The target was a Bacteroidota protein containing a peptidase S24/S26A/S26B/S26C domain, and the sequence used may be just one domain of it.

Target sequence: MNIEDREQIWELNKKVLQSGATVKIQLSGTSMFPYLKKNDIGYYQFIAPELLQKGDIVAFEQHENFITHRLIKISNSNLFLTRGDACIDFDKTIGASAIIGKLIKIERNGKLISLITPYRNFLHKLFATHRIFIRLYAKFI

The site ran along a helix near the target's N-terminus (Arg6 to Ser19) and the strand after it (Thr22 to Ile25), with Phe46 and Phe66 on its flanks. The binder was a 72-residue minibinder.

Starting binder: MKLRLTLRYPDGREETVELPVTRAERDESGVVYVDEEFNLTVELPLTANASGRWQATGPRVTVVDVEPIPDD

The two are predicted to dock like this:
């Protein structure tokens, strides 16, 4: 498959994802440890960029790979700042077109865990405020 | 194999496209397809519309029809 065909097929997939499809991606790294673990299966849905909030976990495209990180800040110019929970540095800011979807649940050890409950929403906002809250969470799990 | 998809946009325009996929299955709740080139598993929840056709409605596009086309 040549580069032009691959890009064309990827753009078609992105159109389909905007129809309310759910995308499943197995997490291979540790950048969201300890909240998300290696080999978790993430379930993502497209969300209109104006509905994204600080603390949401998103999948975005970077260098032909999908990265799952936490949304730390949304600028007035519709730029999104992300960072992995286990990462020291912030990511380079991205535009809305790079965001594939919001993580809505995970599968871990065969068990489905929703991440869009009121309790989880509160935790996610707290985690985006300061990483110390992630460390406190890790002590109680 | 390919999935033939009919997409409807907010302005009412429709477009038919053929999406190469590794495999796909359809049941009462929708279509699941796998694209191993992109390492994607995609679940399309299809519901009947007023005309009896199955569709998945999203914020930016509606998939108004999905038809699998097997390889020759």
């Amino acid at each position: 498959m040549n580069i032009e065909d691959r890009e064309q097929i990827w753009e078609l997939n992105k159109k389909v994802l905007q129809s309310g499809a759910t995308v499943k991606i197995q997490l291979s790294g540790t950048s969201m440890f300890p909240y998300l673990k290696k080999n978790d299966i993430g379930y993502y849905q497209f969300i209109a960029p104006e509905l994204l909030q600080k603390g949401d976990i998103v999948a975005f495209e970077q260098h032909e790979n999908f990265i799952t990180h936490r949304l730390i800040k949304i600028s007035n110019s519709n730029l999104f700042l992300t960072r992995g929970d286990a990462c020291i540095d912030f990511d380079k800011t991205i535009g809305a077109s790079a965001i594939i979807g919001k993580l809505i649940k995970i599968e871990r050890n065969g068990k489905l865990i929703s991440l869009i409950t009121p309790y989880r929403n509160f935790l996610h906002k707290l985690f985006a405020t300061h990483r110390i809250f992630i460390r406190l969470y890790a002590k109680f799990i | 194999m390919k999935l033939r998809l009919t997409l409807r946009y907010p302005d009412g325009r429709e477009e038919t496209v053929e999406l190469p996929v590794t495999r796909a299955e359809r049941d009462e709740s929708g279509v699941v397809y796998v694209d191993e080139e992109f390492n994607l598993t995609v679940e399309l929840p299809l519901t009947a519309n007023a005309s009896g056709r199955w569709q998945a409605t999203g914020p930016r596009v509606t998939v108004v029809d999905v038809e699998p086309i097997p390889d020759d």

All structures and outcomes here were computed, and none was measured. Each step made one or two replacements in the working design, the best binder up to that point, and was compared with it.

## Step 1: L7Q

The L7Q variant was expected to bind more weakly than the working design. Leu7, on the binder's first strand, lay against target Lys15. Glutamine kept that contact and added a hydrogen bond to the lysine's backbone. The new bond apparently did not make up for placing a polar group beside the lysine's hydrocarbon stem. Leu7 stayed.

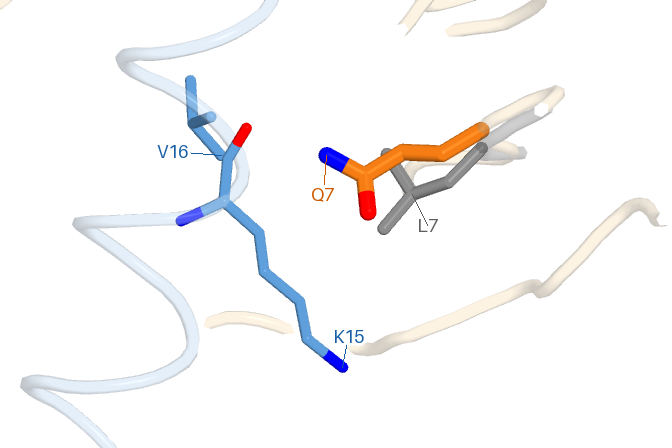
L7Q beside target Lys15 and Val16, with the old side chain gray, the new one orange and target residues blue. The close-ups each come from a single predicted structure, whose polar contacts are dashed; a bond that most other predictions lack is treated as absent in the text.

## Step 2: Y9A

Under Y9A, predicted binding was essentially unaffected. Tyr9, on the same binder strand, only grazed target Lys15, and alanine made no lasting contact. The ring seemed to contribute little at this stage, and the working design was left as it was.

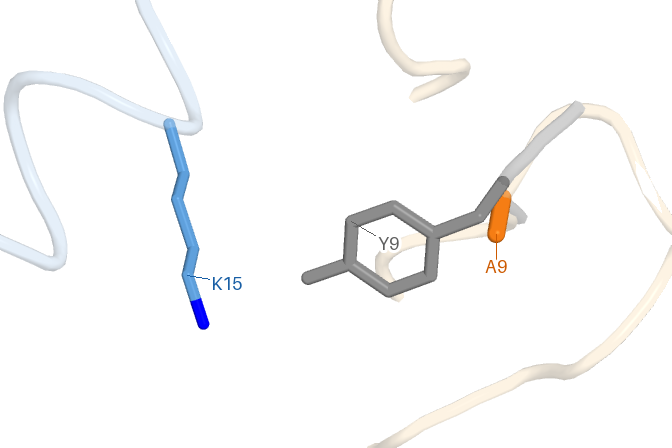
Y9A near target Lys15.

## Step 3: R60E

The R60E variant was modelled as binding about as well as the working design, and was not adopted. At this binder loop position, arginine and glutamate both rested on target Gln18 and Phe46. Since reversing the charge mattered so little, the contact probably relied on the carbon chain the two share.

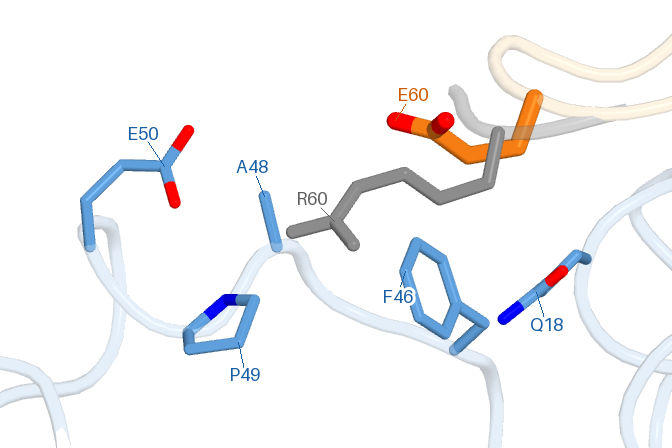
R60E with target Gln18, Phe46 and Glu50.

## Step 4: L7F

L7F read as a probable gain in predicted affinity. Leucine had touched only target Lys15, while phenylalanine reached Val16 too. Elsewhere, binder Tyr9 formed a hydrogen bond to Lys15, and binder Leu40 and Val42 met target Ile25 and Val23, although contacts with Val16 (from binder Tyr33) and Leu17 (from Val42) were lost. A broad, nonpolar ring plausibly covered this side of the helix better than leucine or glutamine. L7F entered the working design.

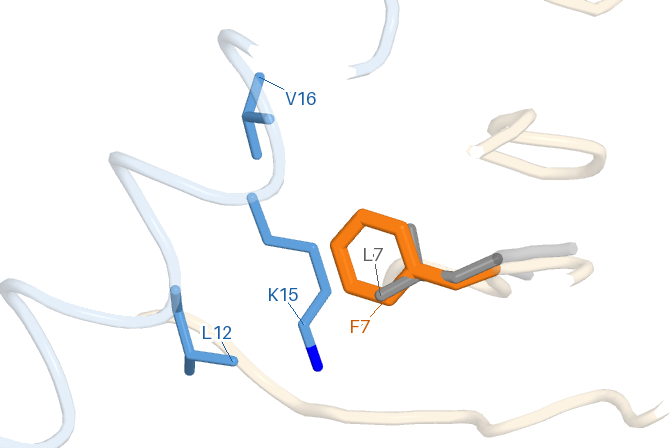
L7F against target Leu12, Lys15 and Val16.

## Step 5: V61T

The V61T variant was predicted to bind on par with the working design. Val61, in a binder loop, sat against target Gln18 and Ser19 at the end of the helix. The similarly sized threonine made hydrogen bonds to Ser19 and the Lys15 backbone, plus a main-chain bond with Gln18. These may only have repaid the cost of taking polar groups out of water, and V61T was dropped.

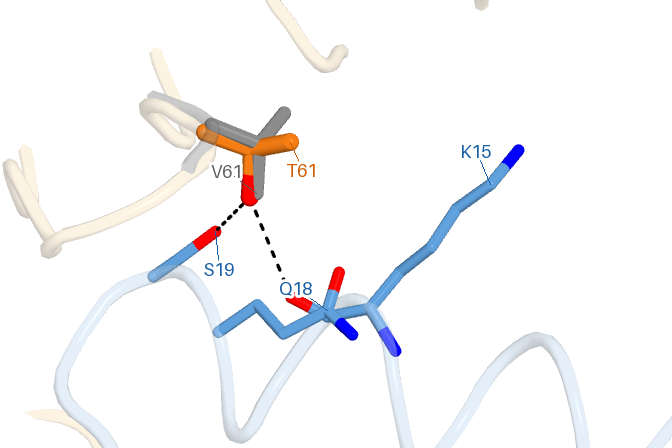
V61T with target Lys15, Gln18 and Ser19.

## Step 6: V61Y

With V61Y, computed binding improved. Where valine had touched target Gln18 and Ser19, tyrosine lay against Lys15 and Gln18 and made a main-chain hydrogen bond with Gln18. Threonine had formed that bond without benefit, so the likelier source of the gain was the ring lying along these two long side chains. V61Y was carried forward.

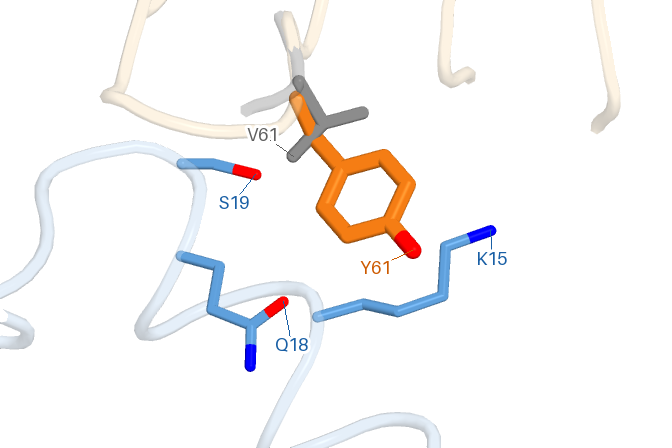
V61Y with target Lys15, Gln18 and Ser19.

## Step 7: Y61I

The Y61I variant came out as a weaker binder in the prediction. Isoleucine still touched target Lys15 and Gln18, but the main-chain bond with Gln18 disappeared. Neighbouring binder Arg60 left Gln18 and formed a salt bridge with target Glu50. A branched aliphatic side chain seemed a poor substitute for a flat ring here, so Tyr61 remained.

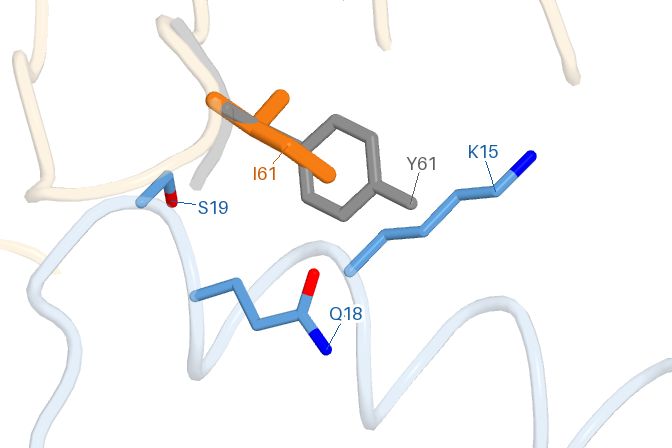
Y61I with target Lys15, Gln18 and Ser19.

## Step 8: L44Q

L44Q looked like a loss in predicted affinity. Leu44, on the binder strand that paired with the target's strand, nestled against target Ser19 and Ala21. Glutamine stayed on Ala21 and hydrogen-bonded to its backbone, but lost Ser19. As in step 1, a hydrogen bond apparently could not stand in for leucine's nonpolar packing, and the replacement was discarded.

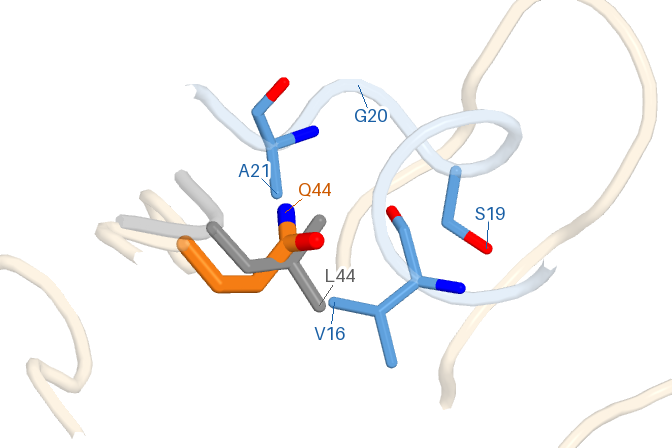
L44Q near target Val16, Ser19, Gly20 and Ala21.

## Step 9: G30R

The G30R variant was expected to match the working design in binding. Neither glycine nor arginine at this position on the binder's third strand made steady contact with the target. The salt bridge from binder Glu43 to target Lys24 vanished with no evident net cost. Gly30 was retained.

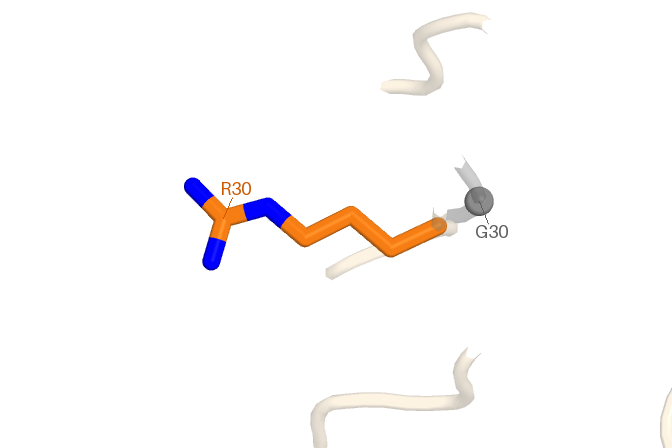
G30R, with no target residue close enough to be drawn.

## Step 10: V42E+P45G

Under V42E+P45G, predicted binding was far worse. On the binder's pairing strand, Val42 had packed against target Val23, and Pro45 had only brushed Gly20. The variant could not be placed on the target with confidence, so its contacts were unknown. A charge facing a nonpolar patch could have been responsible, as could a strand loosened by glycine, but the two were not tested separately. Neither was kept.

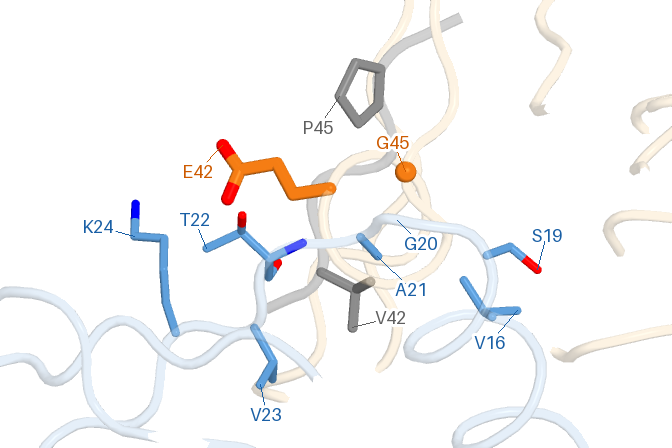
V42E+P45G laid onto the earlier design's pose, near target Gly20, Val23 and Lys24.

## Step 11: Y61F

The Y61F variant was modelled as no different from the working design in binding. Phenylalanine preserved the contacts with target Lys15 and Gln18, including the main-chain bond. This suggested that the ring mattered and the hydroxyl was dispensable. The working design kept its tyrosine.

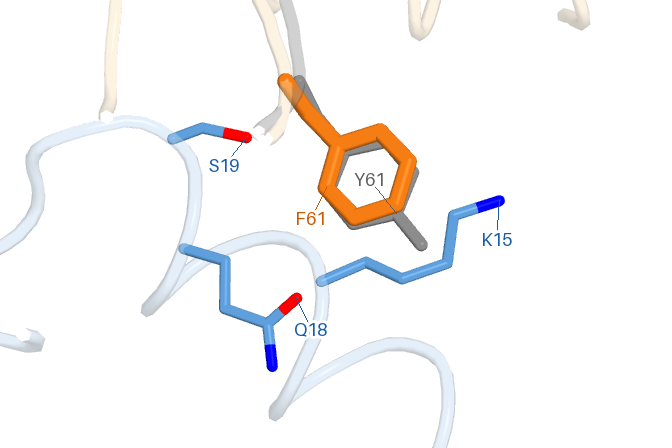
Y61F with target Lys15, Gln18 and Ser19.

## Step 12: P10R+E36R

P10R+E36R registered as a gain in predicted affinity. Both positions were in binder loops, and neither touched the target steadily before or after. Next to position 36, binder Asp35 gained contact with target Asn13 and binder Glu37 with Ile9, while binder Leu19 lost Asn13. The same shifts had accompanied L44Q, so the contacts did not explain the result, and neither replacement could be credited alone. Both joined the working design.

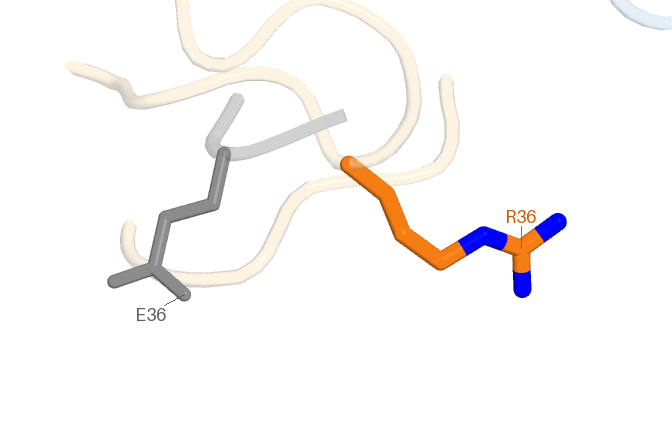
E36R, with the old binder laid onto the new pose and no target residue close enough to be drawn.

## Step 13: P20I

The P20I variant was predicted to bind much like the working design. Pro20, on the binder's second strand, touched target Ile9, whereas isoleucine had no steady partner. That contact was probably peripheral, and the replacement was not taken up.

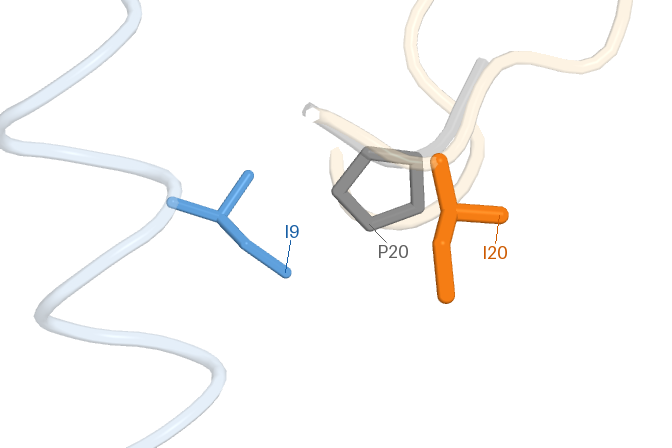
P20I near target Ile9.

## Step 14: F7L+Y61P

With F7L+Y61P, computed binding was far worse. Leucine at binder position 7 still touched target Lys15. Proline at 61 held on to Gln18 but lost Lys15, Ser19 and the main-chain bond, and binder Tyr33 let go of target Asn13 and Val16. The pair removed both rings flanking Lys15, and proline also restricts the backbone and has no amide hydrogen to donate. Each replacement probably cost something, though their shares were unknown. Both rings stayed.

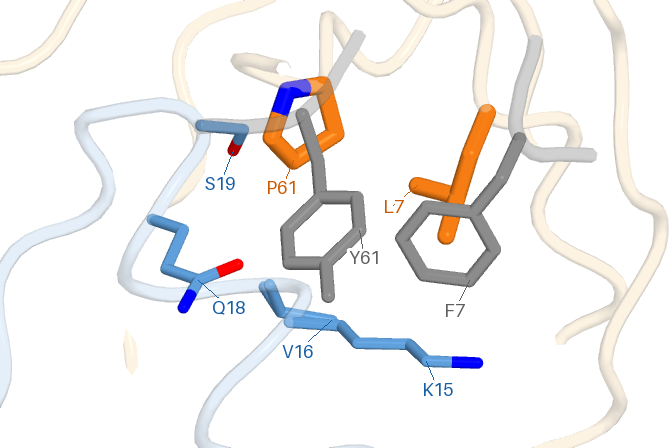
F7L+Y61P around target Lys15, Val16, Gln18 and Ser19.

## Step 15: L40A

The L40A variant was a far weaker binder by prediction. Leu40, on the binder's pairing strand, reached between the target's helix and sheet to touch Asn13, Val23, Ile25 and Phe66. Alanine only skimmed Val23 and Lys24. Losing three carbons most likely left a largely hydrophobic pocket unfilled, and Leu40 was retained.

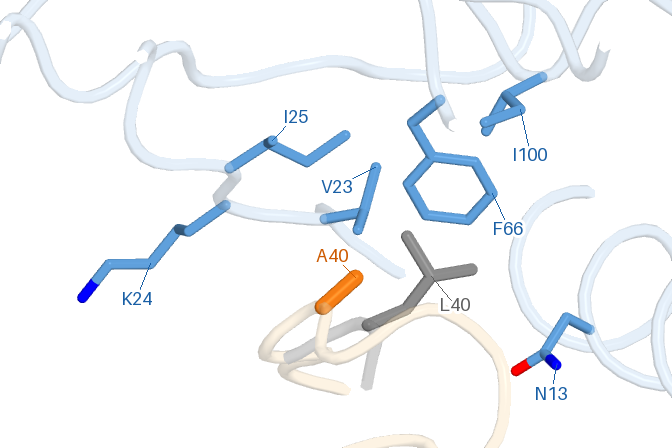
L40A among target Asn13, Val23, Ile25 and Phe66.

## Step 16: F7W+P20D

For F7W+P20D, the prediction showed no real difference in affinity. Tryptophan at binder position 7 kept target Lys15, reached Val16 and hydrogen-bonded to Ser19. Aspartate at 20 lost the contact with target Ile9, as isoleucine had. The larger ring appeared to be tolerated, although a gain from one replacement could have masked a loss from the other. The pair was set aside.

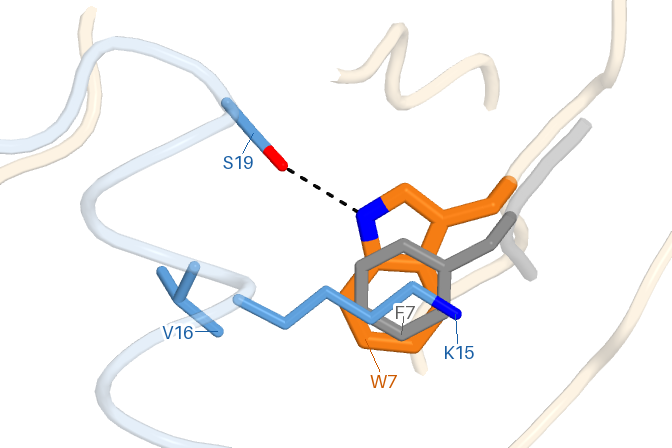
F7W with target Lys15, Val16 and Ser19.

## Step 17: F38N

The F38N variant was expected to bind more weakly than the working design. Phe38, in a binder loop, lay among target Arg6, Ile9, Trp10 and Phe66. Asparagine kept Phe66 and hydrogen-bonded to Arg6 but lost Ile9 and Trp10, and the salt bridge from binder Glu37 to Arg6 also broke. A small amide presumably could not cover this wide, mostly nonpolar patch, so Phe38 stayed.

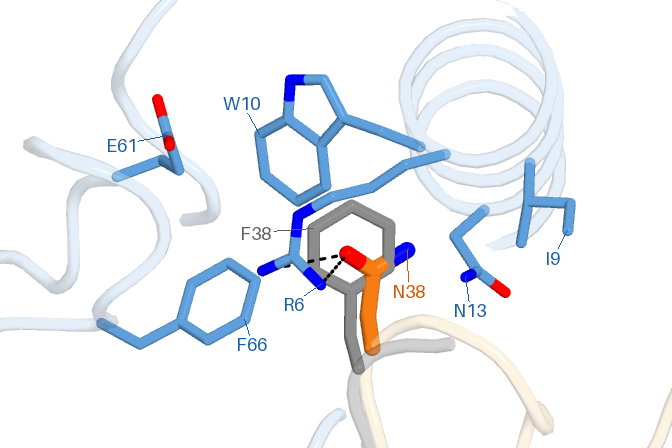
F38N among target Arg6, Ile9, Trp10 and Phe66.

## The final design and what the target favored

The best design was the one from step 12, carrying L7F+P10R+E36R+V61Y. It was predicted to bind far better than the starting design, and its interface was modelled with confidence.

Final binder: MKLRLTFRYRDGREETVELPVTRAERDESGVVYVDREFNLTVELPLTANASGRWQATGPRYTVVDVEPIPDD

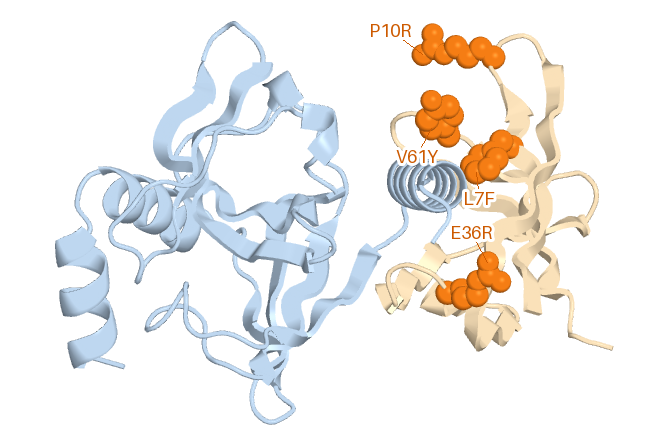
The final complex, with the target pale blue, the binder pale orange and the side chains that differ from the start as orange spheres.

The predictions favored a binder that covered the target's helix with nonpolar side chains while pairing with the adjacent strand, through main-chain bonds from binder Thr41 and Glu43 to target Lys24 and Thr22. Binder position 40 needed a hydrophobe the size of leucine for the pocket at target Val23, Ile25 and Phe66. Phenylalanine suited position 38, over target Ile9 and Trp10, and leucine suited 44, against target Ala21. Around target Lys15 and Gln18, aromatic rings did best: phenylalanine or perhaps tryptophan at binder position 7, and tyrosine or phenylalanine at 61.

The replacements tried singly at binder positions 9, 20, 30 and 60 made little predicted difference, and the arginines at 10 and 36 were favored as a pair for unclear reasons. The predictions argued against shrinking Leu40, giving up the two rings beside target Lys15, or combining a charge at 42 with glycine at 45. They also disfavored trading nonpolar packing for an amide at 7, 38 or 44, even though each amide made a new hydrogen bond.